# Minibinder variants against an antitoxin

The target was an antitoxin, possibly a single domain of it.

Target sequence: MSDAVALSISDARTHLAAIIDRARSDHQPVYVARRGRRVAAVIDADDLDRLLELAEDMADIRAAEQARAEMQSTGETPIPWDEVKADLGLA

Starting binder sequence: PSEEERIELIAEKAGEKVEELLKELGIEDPEEVRKKVERLTKFYLLGIEEGTSGNFKKFLHNRLEPFIKDLDEETAKKIAKTIVAEI

Here is the predicted structure of the unmutated complex.
């Protein structure tokens, strides 16, 4: 990890603007520590948004994989979408 | 276009049509549900080579329920039909 040492709360407060600029320019979170334990981080907002979106995508991918596996475990045979449409009355 | 590109176009169109349906029904935040439908349709279709089963409707219902207040079975069927029409 590129940031092995976290900043104290006092250092983070004193240099907040520079820390924000660094996190944004380097795309590397800057951690804040208390008593030697990481308690918070400053991260570029767009980077955080991308990470949260990826986490949601992973949940949806896992759910889709589970749904397909459940289809196979029940012995269902895949049917063409044209047949699904017909069963639904879509023509 | 590649198979992945076709699936993305299908998912995008399905999301658009669901957004239209939700606006007609007066559902809150149709744009948020549209984005979810696009991702769900894409992720489901990418994992199959052909065909589907009835579990797609259950999958959609389970993943959309948090986004649609009081999602009843009739509305869920309308959403599923709207998506499948684009596939």
């Amino acid at each position: 990890m590129s940031d092995a040492v976290a900043l104290s709360i006092s250092d983070a407060r004193t240099h907040l603007a520079a820390i924000i600029d660094r996190a944004r320019s380097d795309h590397q979170p800057v951690y804040v520590a208390r008593r030697g334990r990481r308690v918070a981080a400053v991260i570029d907002a767009d980077d955080l948004d991308r990470l949260l979106e990826l986490a949601e995508d992973m949940a949806d991918i896992r759910a889709a994989e589970q749904a397909r596996a459940e289809m196979q475990s029940t012995g269902e045979t895949p049917i063409p979408w044209d047949e699904v449409k017909a069963d639904l009355g879509l023509a | 276009p590649s198979e992945e590109e076709r699936i993305e176009l299908i998912a995008e169109k399905a999301g658009e049509k669901v957004e239209e349906l939700l606006k007609e029904l007066g559902i809150e935040d149709p744009e948020e549900v549209r984005k979810k439908v696009e991702r769900l349709t894409k992720f489901y279709l990418l994992g199959i080579e052909e065909g589907t089963s009835g579990n797609f409707k259950k999958f959609l219902h389970n993943r959309l329920e948090p986004f649609i207040k009081d999602l009843d079975e009739e509305t869920a069927k309308k959403i599923a039909k709207t998506i499948v029409a684009e596939i």

All structures here were generated by computer, and the effects on binding were predicted from those models rather than measured.

## The binder's central loop and helix 3

The first mutant, I48G, was a far better predicted binder than the start. The starting binder could not be placed reliably on the target, whereas the mutant took up a defined position, with the backbone of G48 hydrogen-bonded to target R68. This residue lies in the loop between binder helices 2 and 3. Glycine may let the loop turn in a way that a branched isoleucine resists, or may simply remove obstructing bulk. The mutant became the working design.

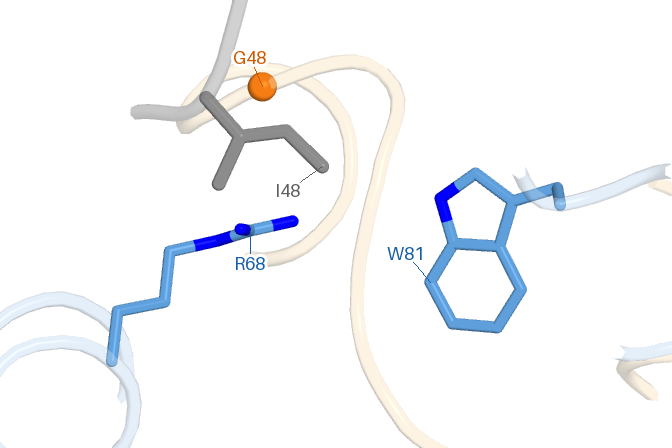
I48G beside target R68 and W81, with the old side chain in gray, the new residue in orange and the target's residues in blue. The close-ups each come from a single predicted structure, whose polar contacts are dashed; the text counts only contacts that most of the models share.

With R63K, in helix 3, predicted binding was sharply reduced. The arginine had formed a salt bridge with target D60 and rested against target A63, and the lysine mutant had no dependable binding mode. Since lysine keeps the positive charge, the likely loss was the reach or hydrogen-bonding geometry of arginine's flat guanidinium group. R63 stayed.

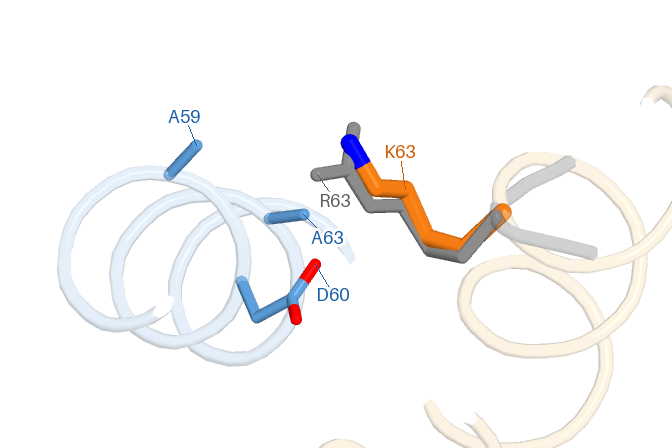
R63K superimposed on the working design's pose, with target A59, D60 and A63.

S53F, at the beginning of helix 3, improved the modelled interface and was carried forward. Both side chains touched target L88, but a phenyl ring offers a leucine much more nonpolar surface than serine does, which plausibly explains the gain. There were also shifts elsewhere: binder K58 gained a salt bridge with target E70, and binder K81 lost its contact with target L90.

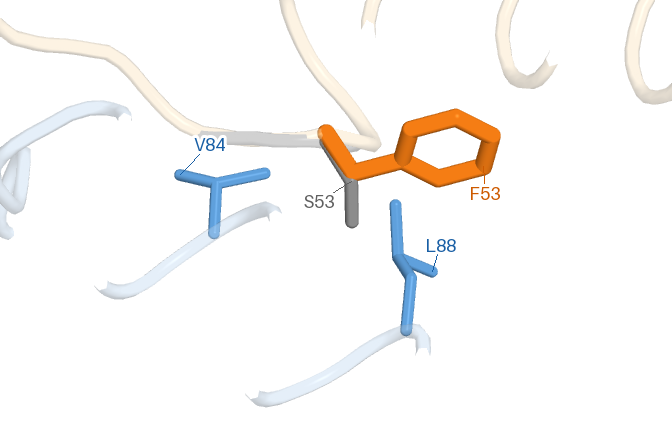
S53F with target V84 and L88.

F59M, further along that helix, gave a much poorer predicted binder and was dropped. The phenylalanine had lain across A63, A64 and A67 of a target helix, and with methionine the complex became uncertain. Alanines leave a shallow, nonpolar patch on a helix face, which probably suits a broad, rigid ring better than a thin, flexible chain.

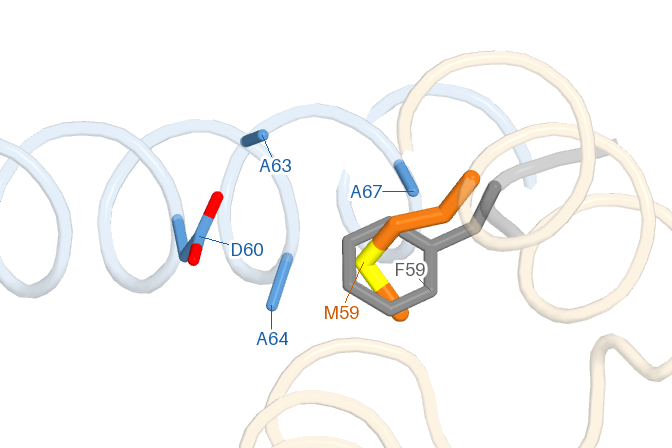
F59M overlaid on the working design's pose, with target D60, A63, A64 and A67.

The modelled interface deteriorated badly with E50D+F53R, and neither mutation was kept. In the binder's loop, E50 had made a backbone hydrogen bond to target R68 and leaned on target P78 and I79. The shorter aspartate exchanged these contacts for a salt bridge with R68, while R53 gave up target L88 for a salt bridge with target D87. The backbone hydrogen bond between binder E49 and target W81 also disappeared. The new charge pairs apparently did not repay the lost packing, though the cost cannot be assigned to either mutation alone.

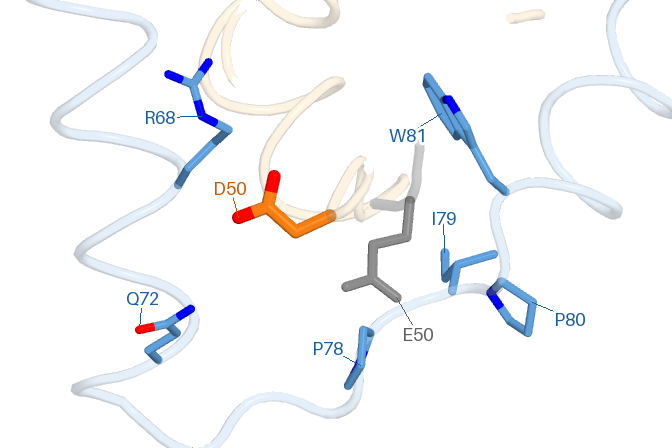
E50D among target R68, Q72, P78, I79, P80 and W81.

R63I greatly reduced predicted binding and was set aside. Isoleucine cannot replace the arginine's salt bridge with target D60, and is probably too short to reproduce its packing against target D60 and A63. As with lysine, no convincing complex emerged, suggesting that neither charge nor nonpolar bulk alone was enough here.

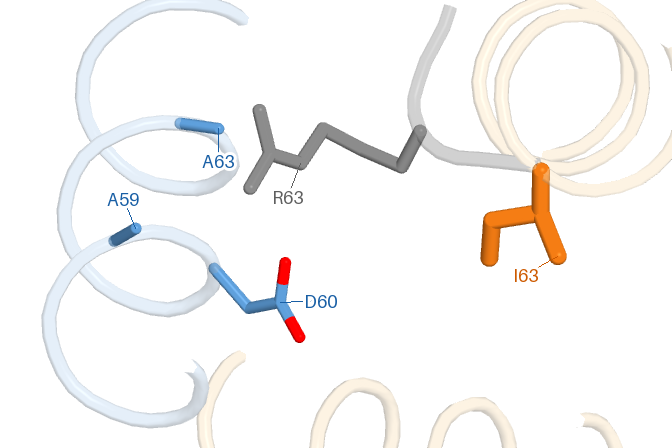
R63I placed on the working design's pose, near target A59, D60 and A63.

## Around target R68 and W81

E49N+V84D was a far poorer predicted binder than the working design, which still carried only I48G+S53F. Binder E49 had shared a backbone hydrogen bond with target W81, and binder V84, in helix 4, had nestled against target K85, L88 and L90. The mutant had no settled position on the target. Pressing a carboxylate against leucines is usually costly, so V84D is a reasonable suspect, but it was not tested separately.

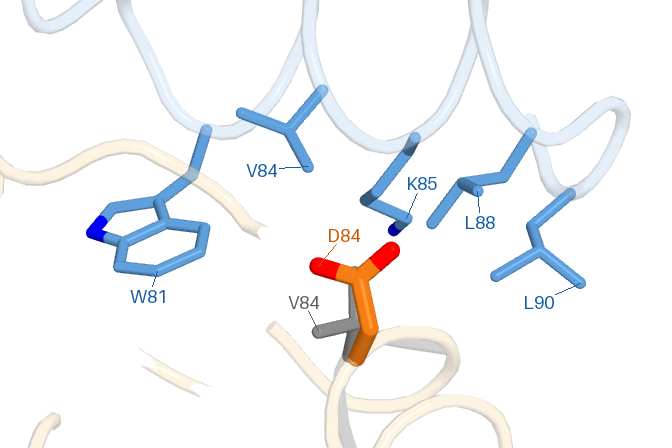
Binder V84D superimposed on the working design's pose, with the target's W81, V84, K85, L88 and L90.

Predicted binding also fell steeply with Y44I+E50L, which was discarded. Y44, in binder helix 2, had packed against target R68 and W81 and hydrogen-bonded to R68 through its backbone, while E50 had engaged target R68, P78 and I79. The mutant's placement was too uncertain to read new contacts. An aromatic ring is a good partner for both arginine and tryptophan, so its removal may have mattered, although the leucine could have contributed too.

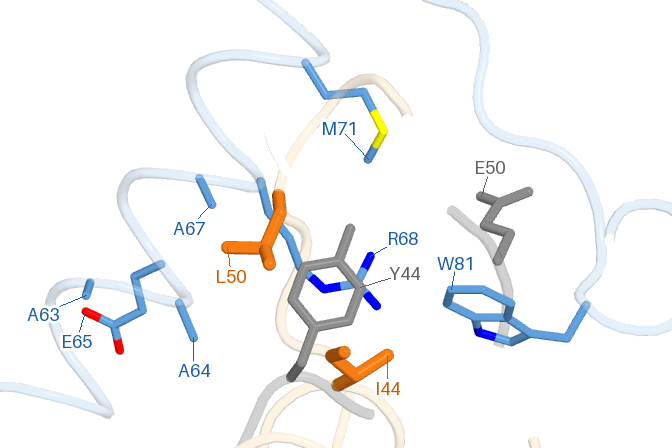
Y44I+E50L overlaid on the working design's pose, with target residues including A64, A67, R68, M71 and W81.

E50M left predicted binding essentially unchanged, so the working design retained its glutamate. Methionine preserved the backbone hydrogen bond to target R68 and the packing against target P78 and I79, and also reached target P80. Binder E49 lost its backbone bond to target W81. The negative charge at position 50 thus appeared dispensable.

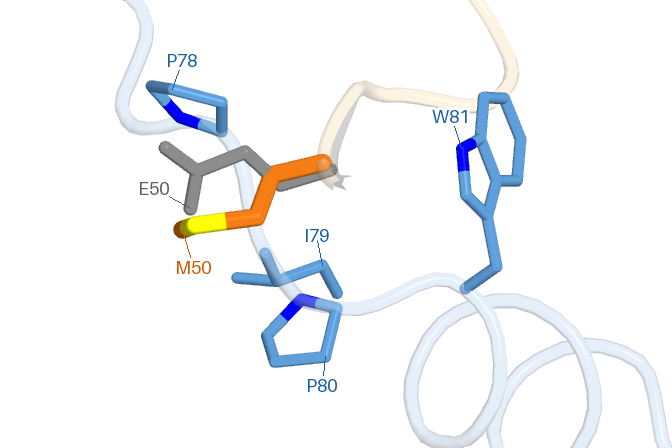
E50M alongside target P78, I79, P80 and W81.

E50A was likewise about level with the working design as a predicted binder, and was not adopted. Even alanine maintained the backbone bond to target R68 and touched target P78 and I79, so a long side chain seemed unnecessary. The bond from binder E49 to target W81 was again lost without evident penalty, which makes that loss an unlikely sole explanation for the E50D+F53R result.

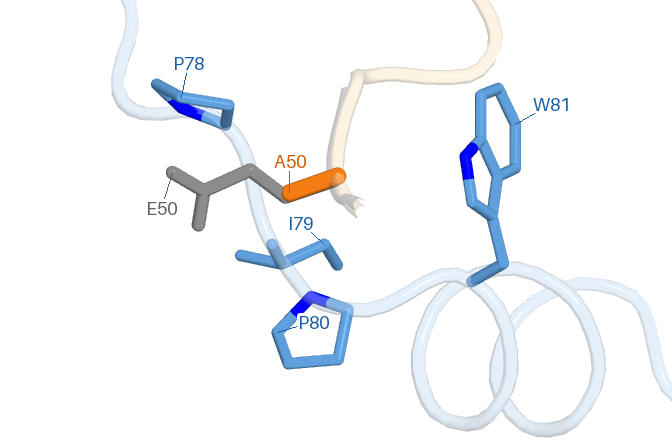
E50A alongside target P78, I79, P80 and W81.

With E49Q+R63E, the modelled interface deteriorated severely, and the pair was rejected. No reliable arrangement remained in which to check the backbone bond from binder position 49 to target W81. R63E would put a negative charge where arginine had paired with target D60, and the expected repulsion fits the sensitivity already seen at this position. A contribution from E49Q cannot be excluded.

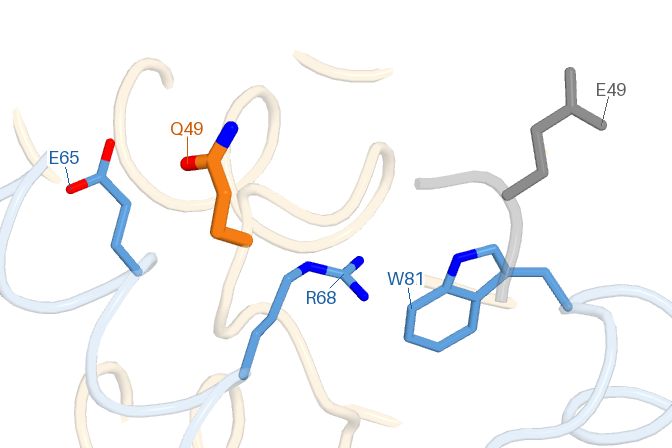
E49Q placed on the working design's pose, with target E65, R68 and W81.

## The contact faces of binder helices 2 and 3

L40N, in helix 2, produced a much poorer predicted binder and was not retained. The leucine had rested against target D60, and without it the binder could not be positioned with confidence. That contact alone hardly explains so large an effect. Asparagine is polar and less favorable in helices, so it may have unsettled the binder's own structure.

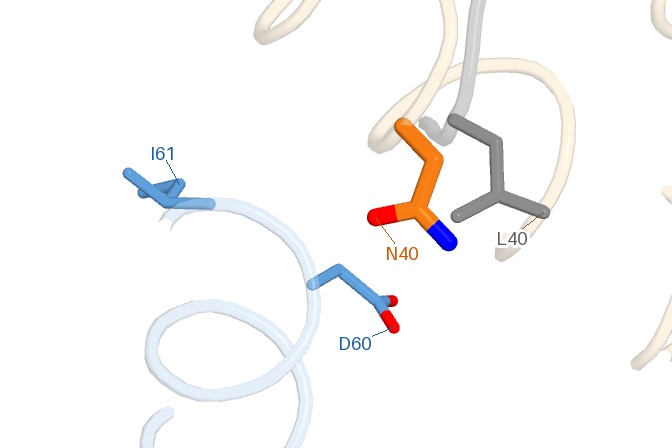
L40N superimposed on the working design's pose, next to target D60 and I61.

Predicted binding was heavily reduced by F59I, so the phenylalanine stayed. Once more, removing the ring that covered target A63, A64 and A67 left the complex ill defined. Both methionine and isoleucine are hydrophobic, which suggests that this patch called for the size and flat shape of the ring as well.

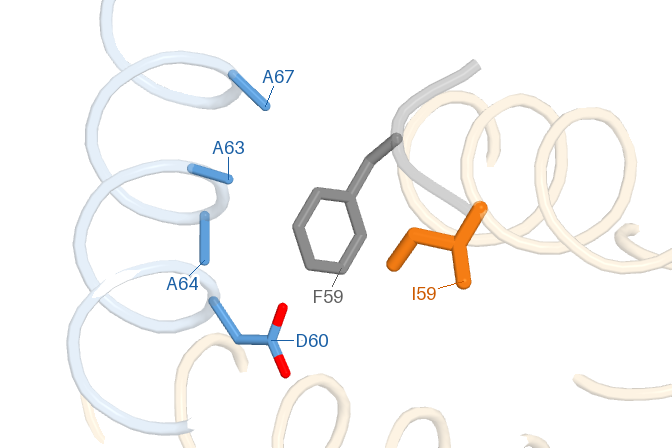
F59I overlaid on the working design's pose, with target D60, A63, A64 and A67.

K36R+F59V was a far poorer predicted binder too, and went no further. K36, in helix 2, had formed salt bridges with target E56 and D60. Arginine could in principle do the same, but the mutant gave no trustworthy structure to show it. Valine would cover even less of the target's alanine patch than isoleucine, so F59V could account for the drop, leaving the effect of K36R unknown.

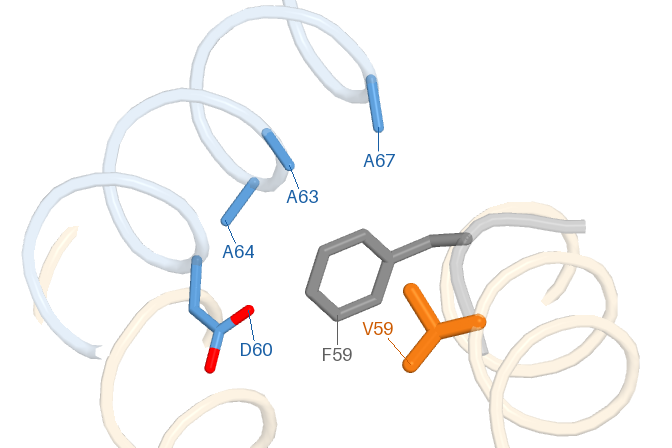
F59V placed on the working design's pose, with target D60, A63, A64 and A67.

L45E, near the end of helix 2, caused a large deterioration in the modelled interface and was dropped. The leucine had made nonpolar contact with target W81, and the glutamate mutant found no clear way to sit on the target. A carboxylate tucked against the indole ring would presumably shed water without gaining a compensating partner.

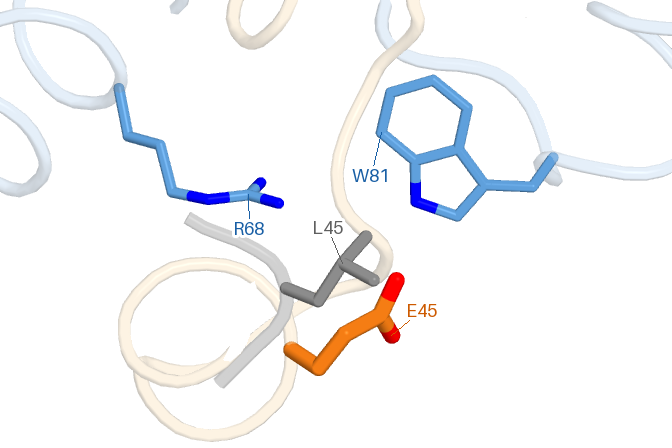
L45E superimposed on the working design's pose, beside target R68 and W81.

R39K+G54R improved predicted binding, and both mutations joined the working design. In helix 2, K39 kept the arginine's salt bridges with target E53 and D57, while its packing moved from E53 to D57. In helix 3, G54 had made no consistent contact with the target, whereas R54 formed a salt bridge with target E76. That added pairing is an attractive explanation, and replacing glycine may also have steadied the helix, but neither mutation was tried alone.

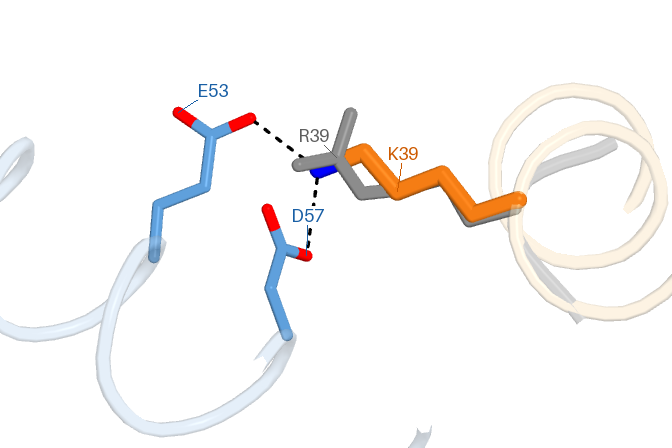
R39K with target E53 and D57.

R54K made no appreciable difference to predicted binding, and the arginine was kept. The salt bridge with target E76 gave way to only a glancing contact from the lysine. This argues against that bridge being the main source of the preceding gain, which may instead have come from replacing the glycine, from a general attraction to the acidic target, or from K39.

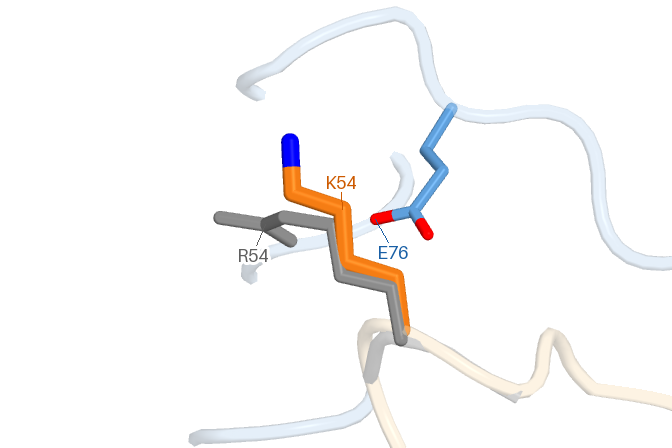
R54K with target E76.

## The interface as a whole

The best design of the series was I48G+S53F+R39K+G54R, a far better predicted binder than the start, with a confidently modelled interface.

Final binder sequence: PSEEERIELIAEKAGEKVEELLKELGIEDPEEVRKKVEKLTKFYLLGGEEGTFRNFKKFLHNRLEPFIKDLDEETAKKIAKTIVAEI

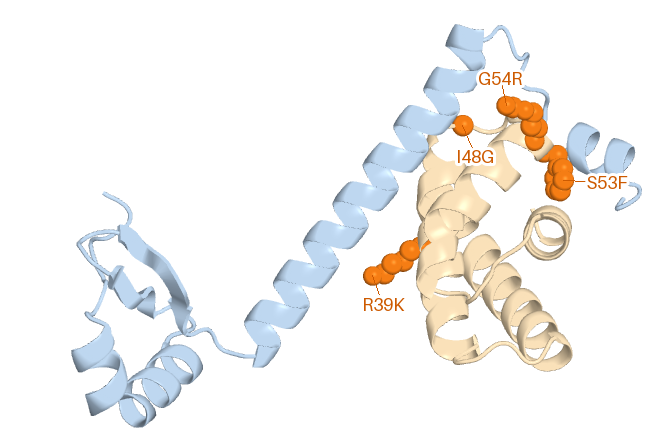
The whole final complex, with the target in pale blue, the binder in pale orange and the side chains that differ from the start as orange spheres.

The predictions favored positive side chains along the target's acidic helix: binder K36 against target E56 and D60, K39 against target E53 and D57, and R63 against target D60. Position 63 specifically preferred arginine over lysine or isoleucine. Further along, binder K58 and R54 paired with target E70 and E76, although lysine served about as well at 54.

Beside these charges, the models favored well-fitted nonpolar side chains. Binder F59 laid its ring across the target's alanine patch, L40 met target D60, and the untested F43 lay against target D57, D60 and I61. Binder Y44, L45, F56, V84 and I87 gathered around target W81, with F53 on target L88. The binder's loop seemed to work largely through its backbone, bonding to target R68 and I79, with glycine favored at 48 and glutamate, methionine or alanine accepted at 50.

On these predictions, the clearest things to avoid are isoleucine at binder position 48, aliphatic replacements for F59, the loss of R63, and polar or acidic residues in place of L40 and L45. With less certainty, since they came only in pairs, the same goes for removing the ring at 44 or putting a charge at 53 or 84, even when a new salt bridge is on offer.